# Fitting a nanobody to the FKBP-type domain of trigger factor

How can a binder hold a surface where acidic and basic side chains are interspersed with hydrophobic ones? Charged groups are comfortable in water, so covering them has a cost that new interactions must repay. That is the problem posed by this site on the FKBP-type PPIase domain of trigger factor from Borrelia turicatae.

Target sequence: GSIVRVDFVELDDSLSEILTTKRQDFVFTVGESNNYYGFDNDIIGMKKDEEKIVEKNYGMDYKFSELANSFKRLKISLKDIKRRDIP

Starting nanobody: EVQLVESGGGLVQPGGSLRLSCAASGFTFRLSRMGWFRQAPGQEREFVALIGEGGGGTDYEDSAKGRFTISRDNAKNTVYLQMNSLKPEDTGVYFCAAVVRGSSPGTYKLYWGQGTQVTVSS

Predicted complex (target, then binder):
Amino acid sequence: GSIVRVDFVELDDSLSEILTTKRQDFVFTVGESNNYYGFDNDIIGMKKDEEKIVEKNYGMDYKFSELANSFKRLKISLKDIKRRDIP
Amino acid sequence: EVQLVESGGGLVQPGGSLRLSCAASGFTFRLSRMGWFRQAPGQEREFVALIGEGGGGTDYEDSAKGRFTISRDNAKNTVYLQMNSLKPEDTGVYFCAAVVRGSSPGTYKLYWGQGTQVTVSS
């Protein structure tokens, strides 16, 4: 998978940022992380500088109990994409 | 292609009023949430006001409550921000925002206009 750098934050119902949840310059390899929010698939196809809002419903058996039985709205900003396999 | 074009900014004295307009095209306007955000120099873009698809569900940042009114005209694909009792701290570039349904359920694309300058100065 590609190495990506993203900013993300939870949004309330008015789309205001919930600042305690804001993360900037988060770097990971798509498909390799145990992502807390589980948004790896949501960033597939995003372009650099694109912003996406993703609404997620977490079931009662979600692996991070802080999110279980909850609804979250995330704003994700793709800052950079780097190819992993350089010849 | 999505386009958002703001207008109505300018220089105004404290206590004055401005009406911002944002003309939208390239998406189904009536099915989108619309909003206004502002950015002062050296600051992050900050929420100002938001309006739901049917014109209900308005929301405002705390300092705008009672002074600003967001509205929309779905026949004209236009969102407005009426700004009264303006203060120097309202100075900034005001951006129109559109929250447009994405291709996957529960996803949305966020589009921005180019911005219109509002300057409140004596």
């Amino acid at each position: 998978g590609s190495i990506v750098r993203v900013d993300f934050v939870e949004l309330d119902d008015s789309l205001s940022e919930i600042l305690t949840t804001k993360r900037q310059d988060f770097v990971f390899t798509v498909g390799e992380s145990n992502n807390y929010y589980g948004f790896d698939n949501d960033i597939i196809g995003m372009k650099k500088d694109e912003e996406k809002i993703v609404e997620k419903n977490y079931g009662m058996d979600y692996k991070f109990s802080e999110l279980a039985n909850s609804f979250k709205r995330l704003k994700i900003s793709l800052k950079d994409i780097k190819r992993r396999d350089i010849p | 292609e999505v386009q958002l074009v703001e207008s109505g900014g300018g220089l105004v004295q404290p206590g004055g009023s401005l009406r911002l307009s944002c003309a939208a095209s390239g998406f189904t306007f009536r099915l989108s949430r619309m909003g206004w955000f502002r950015q002062a120099p050296g600051q992050e873009r900050e929420f100002v006001a938001l309006i739901g698809e049917g014109g209900g569900g308005t929301d405002y940042e705390d300092s705008a409550k009672g002074r600003f009114t967001i509205s929309r005209d779905n026949a004209k694909n236009t969102v407005y921000l009426q700004m009264n009792s303006l203060k120097p701290e309202d100075t900034g570039v005001y951006f129109c925002a559109a929250v447009v349904r994405g291709s996957s359920p529960g996803t949305y694309k966020l589009y921005w206009g180019q911005g219109t300058q509002v300057t409140v100065s004596s």

Every structure and every effect on binding described here comes from computation, not experiment. Residues are numbered sequentially along each chain, rather than by an antibody scheme. Each step alters the baseline, meaning the best design so far, and is compared with it.

## Step 1: T107R

Does T107R give the target a stronger partner than the starting nanobody?

Yes, a far stronger one is predicted, and it becomes the baseline. The starting design has no reliable pose. Now R107, in the binder's CDR3 loop, forms a salt bridge with target D42, lies against V54 and hydrogen-bonds to the backbone of E55. Arginine's reach and charge probably anchor the loop, despite the target's positive K56 nearby.

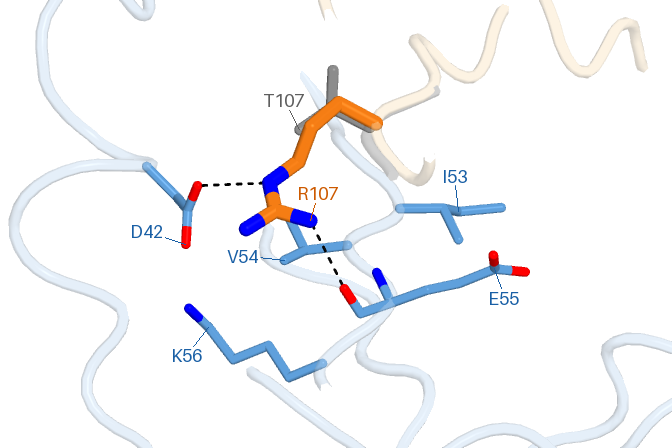
T107R beside target D42, V54, E55 and K56, with the old side chain gray, the new one orange and target residues blue. These views use one predicted model apiece and draw its polar contacts as dashes; the description keeps to bonds found in a majority of the models.

## Step 2: G106A

Should G106A take priority when choosing which binders to make?

No, predicted binding falls sharply. Binder G106 makes a backbone hydrogen bond with target E55, whereas the alanine variant cannot be placed with confidence. Glycine may allow a loop shape that is harder to adopt with a side chain.

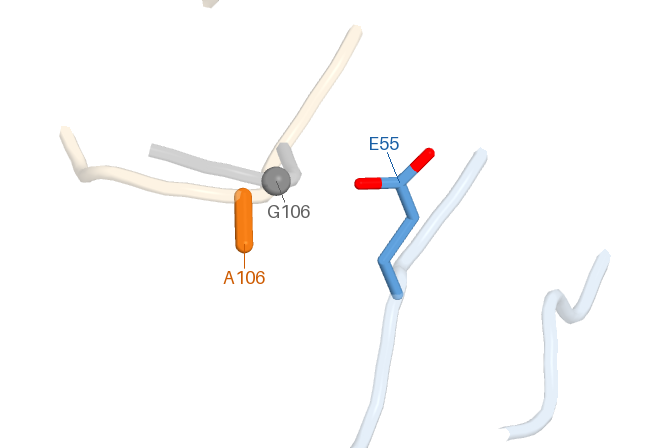
G106A beside target E55.

## Step 3: V99A and G106N

True or false: V99A with G106N would boost affinity?

False; computed affinity drops steeply. In the baseline, CDR3's V99 rests on target I53 and G106 bonds to the target backbone. The variant has no dependable pose. Lost hydrophobic contact, lost glycine flexibility or both could be responsible.

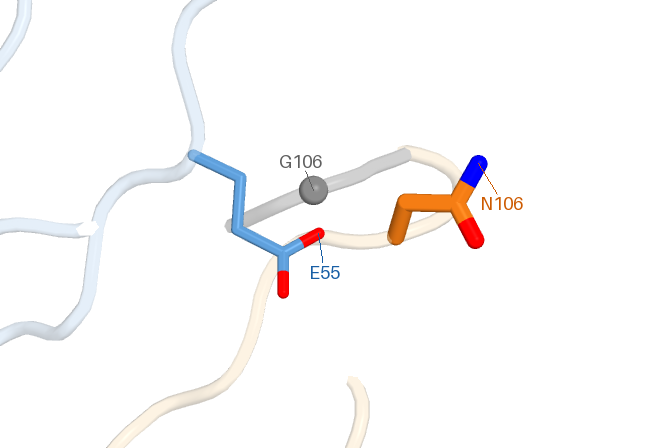
G106N laid onto the earlier design's pose, beside target E55.

## Step 4: D59H and L110Y

Is D59H with L110Y better, worse or a tie?

Worse, by a large predicted margin. D59, in CDR2, hydrogen-bonds to target S14. L110, in CDR3, pairs its backbone with target E51 and contacts both E51 and K75. No convincing pose survives changing both, and their effects cannot be separated.

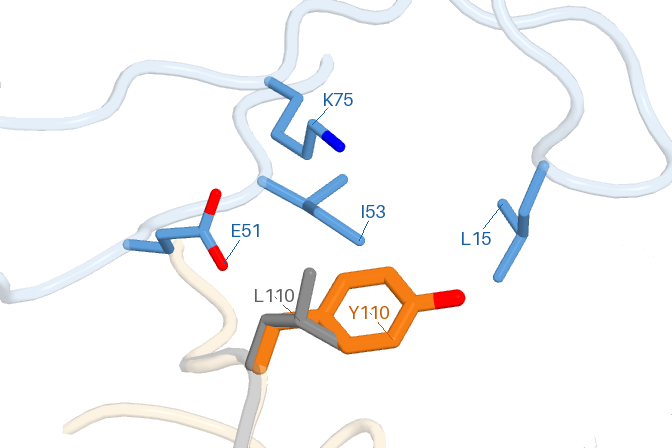
L110Y laid onto the earlier design's pose, among target L15, E51, I53 and K75.

## Step 5: G55L and K109S

Does the variant with G55L and K109S outperform the baseline?

It does in the prediction, and both substitutions are carried forward. Binder position 55, in CDR2, makes no consistent target contact before or after. In CDR3, K109 gives up a salt bridge with target E50, and serine only grazes E51. These contacts do not explain the gain.

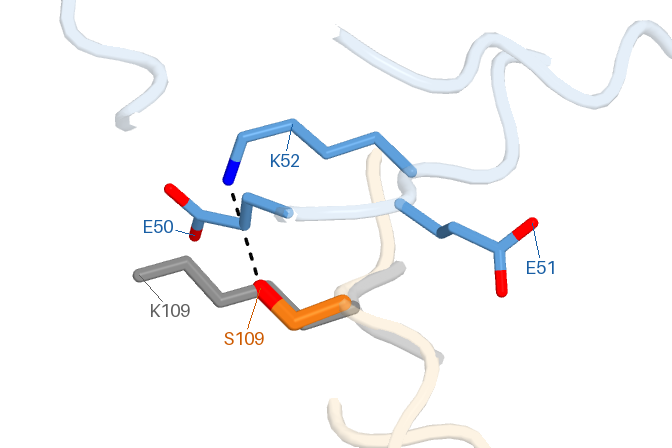
K109S beside target E50, E51 and K52.

## Step 6: S109W

Would S109W strengthen the binder's grip?

Yes, modelled binding strengthens, and W109 joins the baseline. Where serine hardly reaches target E51, tryptophan lies against M46, E50 and K52. Its broad ring probably covers the methionine and the carbon-rich stems of the two charged residues.

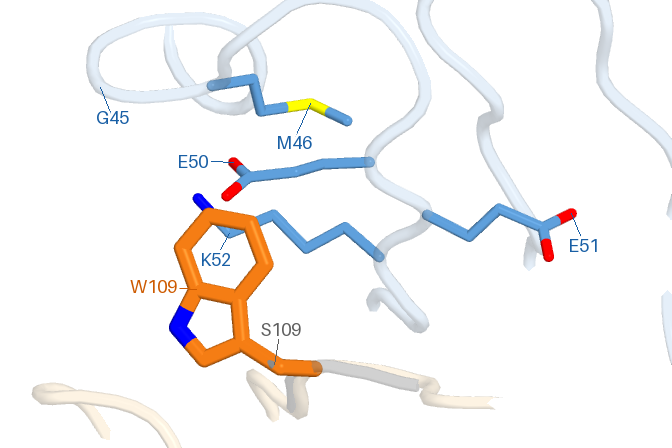
S109W beside target M46, E50, E51 and K52.

## Step 7: Y108F

Does Y108F give the target a stronger partner?

No, the prediction is a roughly equivalent one, so the baseline keeps Y108. Either ring at this CDR3 position rests on target I53 and E55, and the backbone hydrogen bond to I53 persists. The tyrosine hydroxyl appears dispensable.

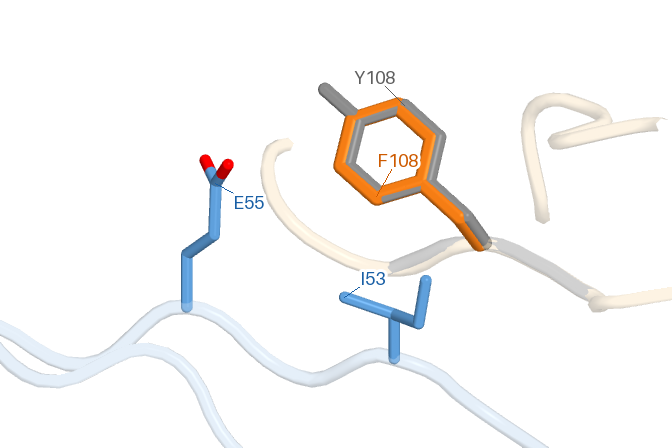
Y108F beside target I53 and E55.

## Step 8: W109Y

Is W109Y worth prioritizing?

No, expected binding falls. Tyrosine still touches target E50 and K52 but misses M46, suggesting that the smaller ring cannot span the patch. Elsewhere, binder L50 loses contact with target S14, and binder L110 with target K75.

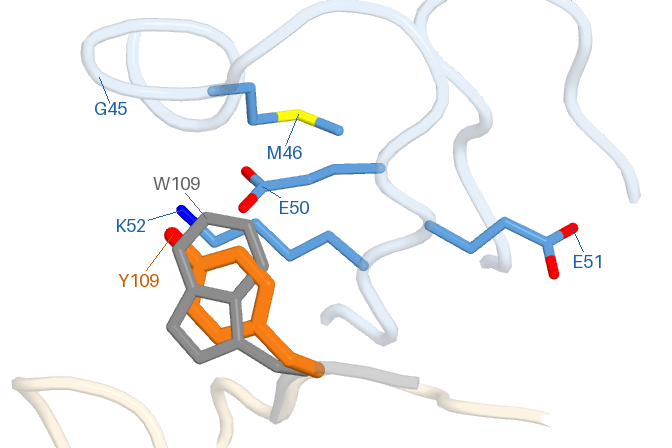
W109Y beside target M46, E50 and K52.

## Step 9: W109K

True or false: W109K would raise affinity?

False; predicted affinity goes far down. Lysine restores the salt bridge with target E50 but gives up tryptophan's contacts with M46 and K52. Broad coverage seems worth more here than an ion pair, which must compete with water.

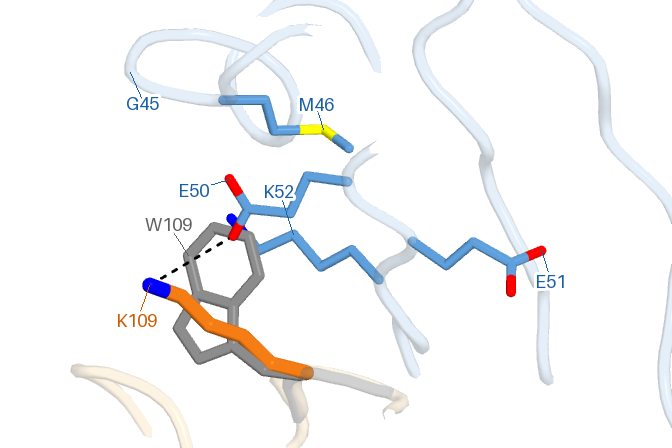
W109K beside target M46, E50 and K52.

## Step 10: V99M

Which describes V99M: better, worse or a tie?

Worse, as computed. Methionine keeps valine's contact with target I53 and also reaches L15, so the contacts alone do not explain the loss. Compact valine may fit at less cost than a long, flexible chain.

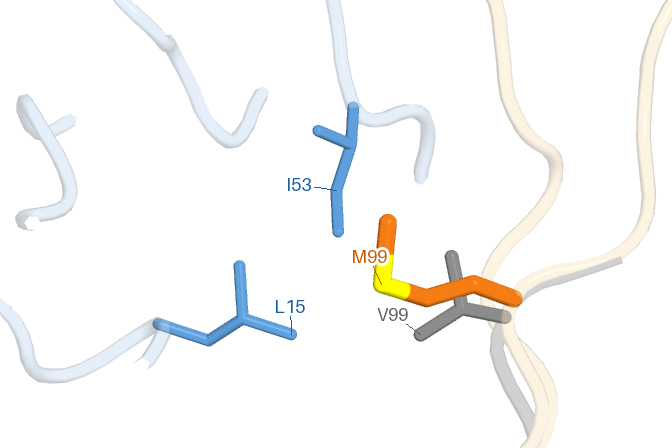
V99M beside target L15 and I53.

## Step 11: Y108V

Is it fair to say that Y108V outperforms the baseline?

No, it is predicted to underperform by a wide margin. Tyrosine lies across target I53 and E55, while the valine variant finds no reliable placement. Valine is hydrophobic but probably too short to replace the ring.

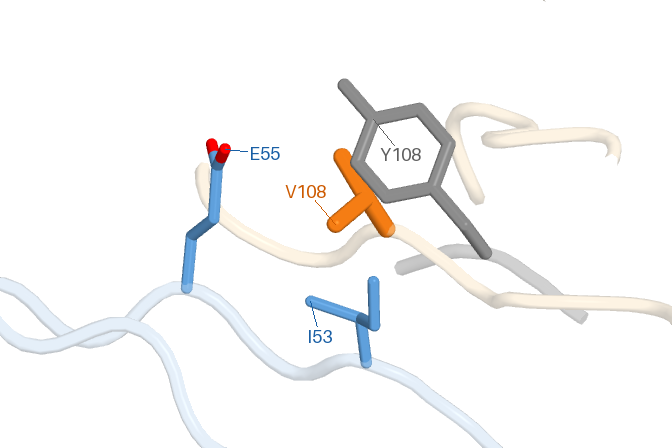
Y108V beside target I53 and E55.

## Step 12: G106R and R107Y

Would G106R with R107Y tighten the grip on the target?

No, the modelled grip weakens greatly. R106 keeps the backbone bond to target E55 and takes over the salt bridge with D42. Y107 touches target K52 and V54 but lacks arginine's bond to the E55 backbone, and binder Y108 no longer lies against target I53. Moving the charge along the loop apparently fails to reproduce the original fit.

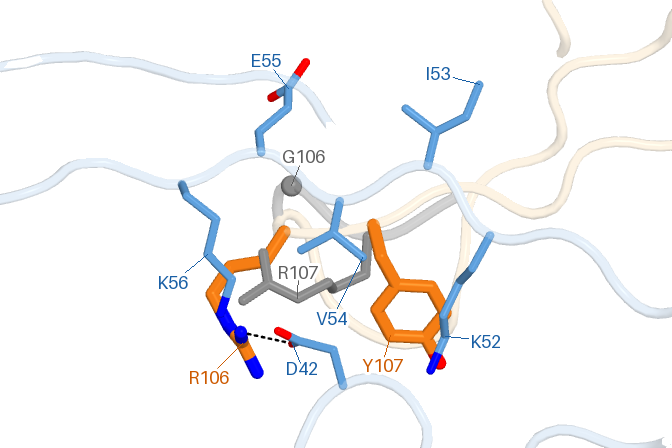
G106R and R107Y among target D42, K52, I53, V54 and E55.

## Step 13: D59S and V99T

Do D59S and V99T together make a stronger partner?

No, a far weaker one is predicted. The baseline has binder D59 bonded to target S14 and binder V99 against target I53; the variant's pose is uncertain. Serine may be too short, or threonine too polar beside isoleucine, but neither is tested alone.

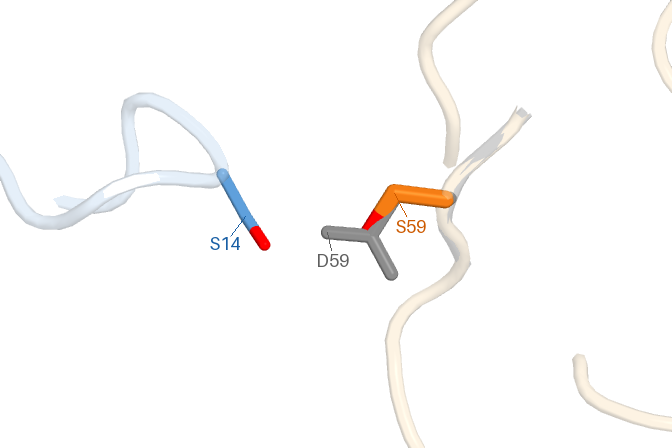
D59S laid onto the earlier design's pose, beside target S14.

## Step 14: R33H

Should R33H move up the list of binders to make?

No, computed binding declines. R33, in CDR1, leans on target L15, whereas histidine makes no lasting contact. Binder L50 also loses touch with target S14. Arginine probably serves here through its length more than its charge.

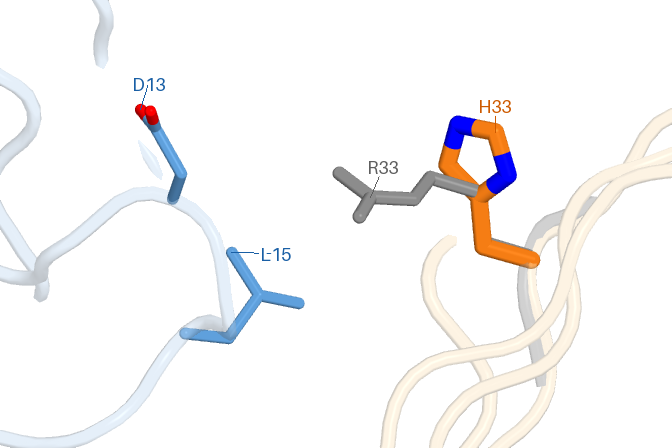
R33H beside target D13 and L15.

## Step 15: Y108I

True or false: Y108I would improve affinity?

False; expected affinity falls a long way. Tyrosine's fit against target I53 and E55 gives way to an uncertain pose, as with valine. Since phenylalanine is tolerated, a flat aromatic ring seems to matter more than hydrophobicity alone.

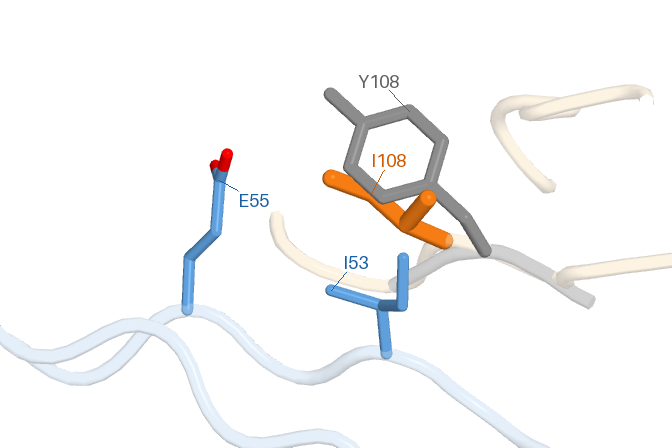
Y108I beside target I53 and E55.

## Step 16: R107Y

Is R107Y alone better, worse or a tie?

Worse, according to the prediction. Tyrosine hydrogen-bonds to target D42 and contacts K52 and V54, but the salt bridge and the bond to the E55 backbone are gone. A neutral hydrogen bond seems an incomplete replacement. The loss is smaller than in step 12, suggesting that G106R adds harm there.

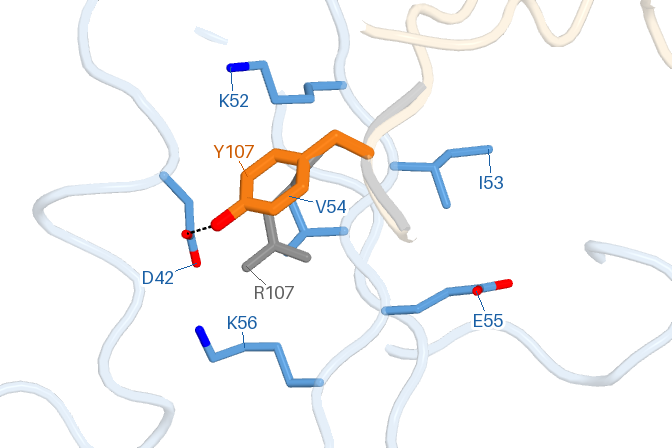
R107Y among target D42, K52, V54 and E55.

## Step 17: L50R

Does L50R outperform the baseline?

No, its predicted binding is much poorer. L50, in CDR2, sits against target S14 and L15, while arginine only brushes D13 and S14. It forms no salt bridge with D13, so the hydrophobic contact is apparently lost for little return.

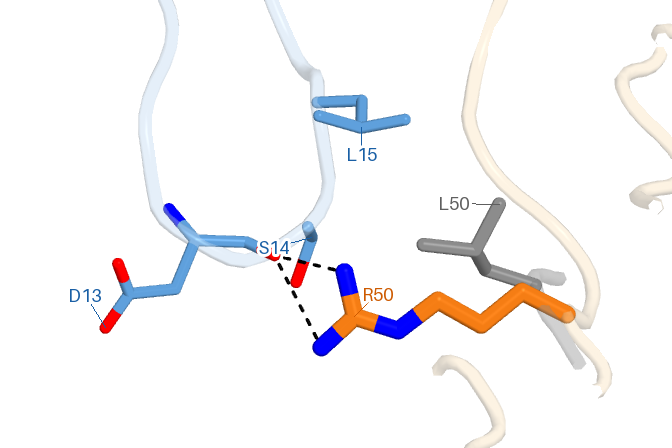
L50R beside target D13, S14 and L15.

## What does this target want from a binder?

The best design is the baseline reached in step 6. It carries G55L, T107R and K109W relative to the start, is predicted to bind far better, and has a confidently modelled interface.

Final sequence: EVQLVESGGGLVQPGGSLRLSCAASGFTFRLSRMGWFRQAPGQEREFVALIGEGLGGTDYEDSAKGRFTISRDNAKNTVYLQMNSLKPEDTGVYFCAAVVRGSSPGRYWLYWGQGTQVTVSS

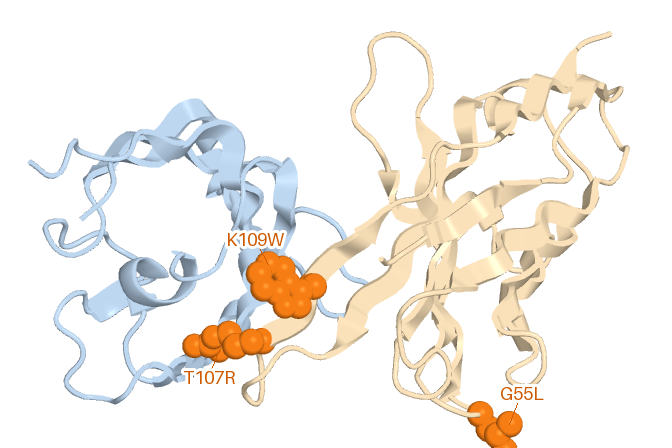
The whole final complex, with the target pale blue, the binder pale orange and side chains that differ from the start as orange spheres.

The predictions favor a CDR3 that runs along the target's strand, with binder G106, Y108 and L110 making backbone hydrogen bonds to target E55, I53 and E51, respectively. They favor glycine at 106, arginine at 107 for target D42, tyrosine or phenylalanine at 108, and tryptophan at 109 to cover target M46, E50 and K52. Compact valine at 99 suits target I53.

Against the target loop bearing S14 and L15, they favor keeping binder L50 and R33. Binder D59 also bonds there, though it, like L110, is changed only alongside another residue. The framework adds untested contacts: F47 with target S14, E44 with target K22, and W112 with target E51. Any separate benefit of binder L55 is unknown.

The predictions disfavor replacing G106, putting branched aliphatic residues at 108, shrinking W109, lengthening V99 to methionine and placing arginine at 50. Charged as this site is, a salt bridge appears to pay best where the side chain also fits the surface around it.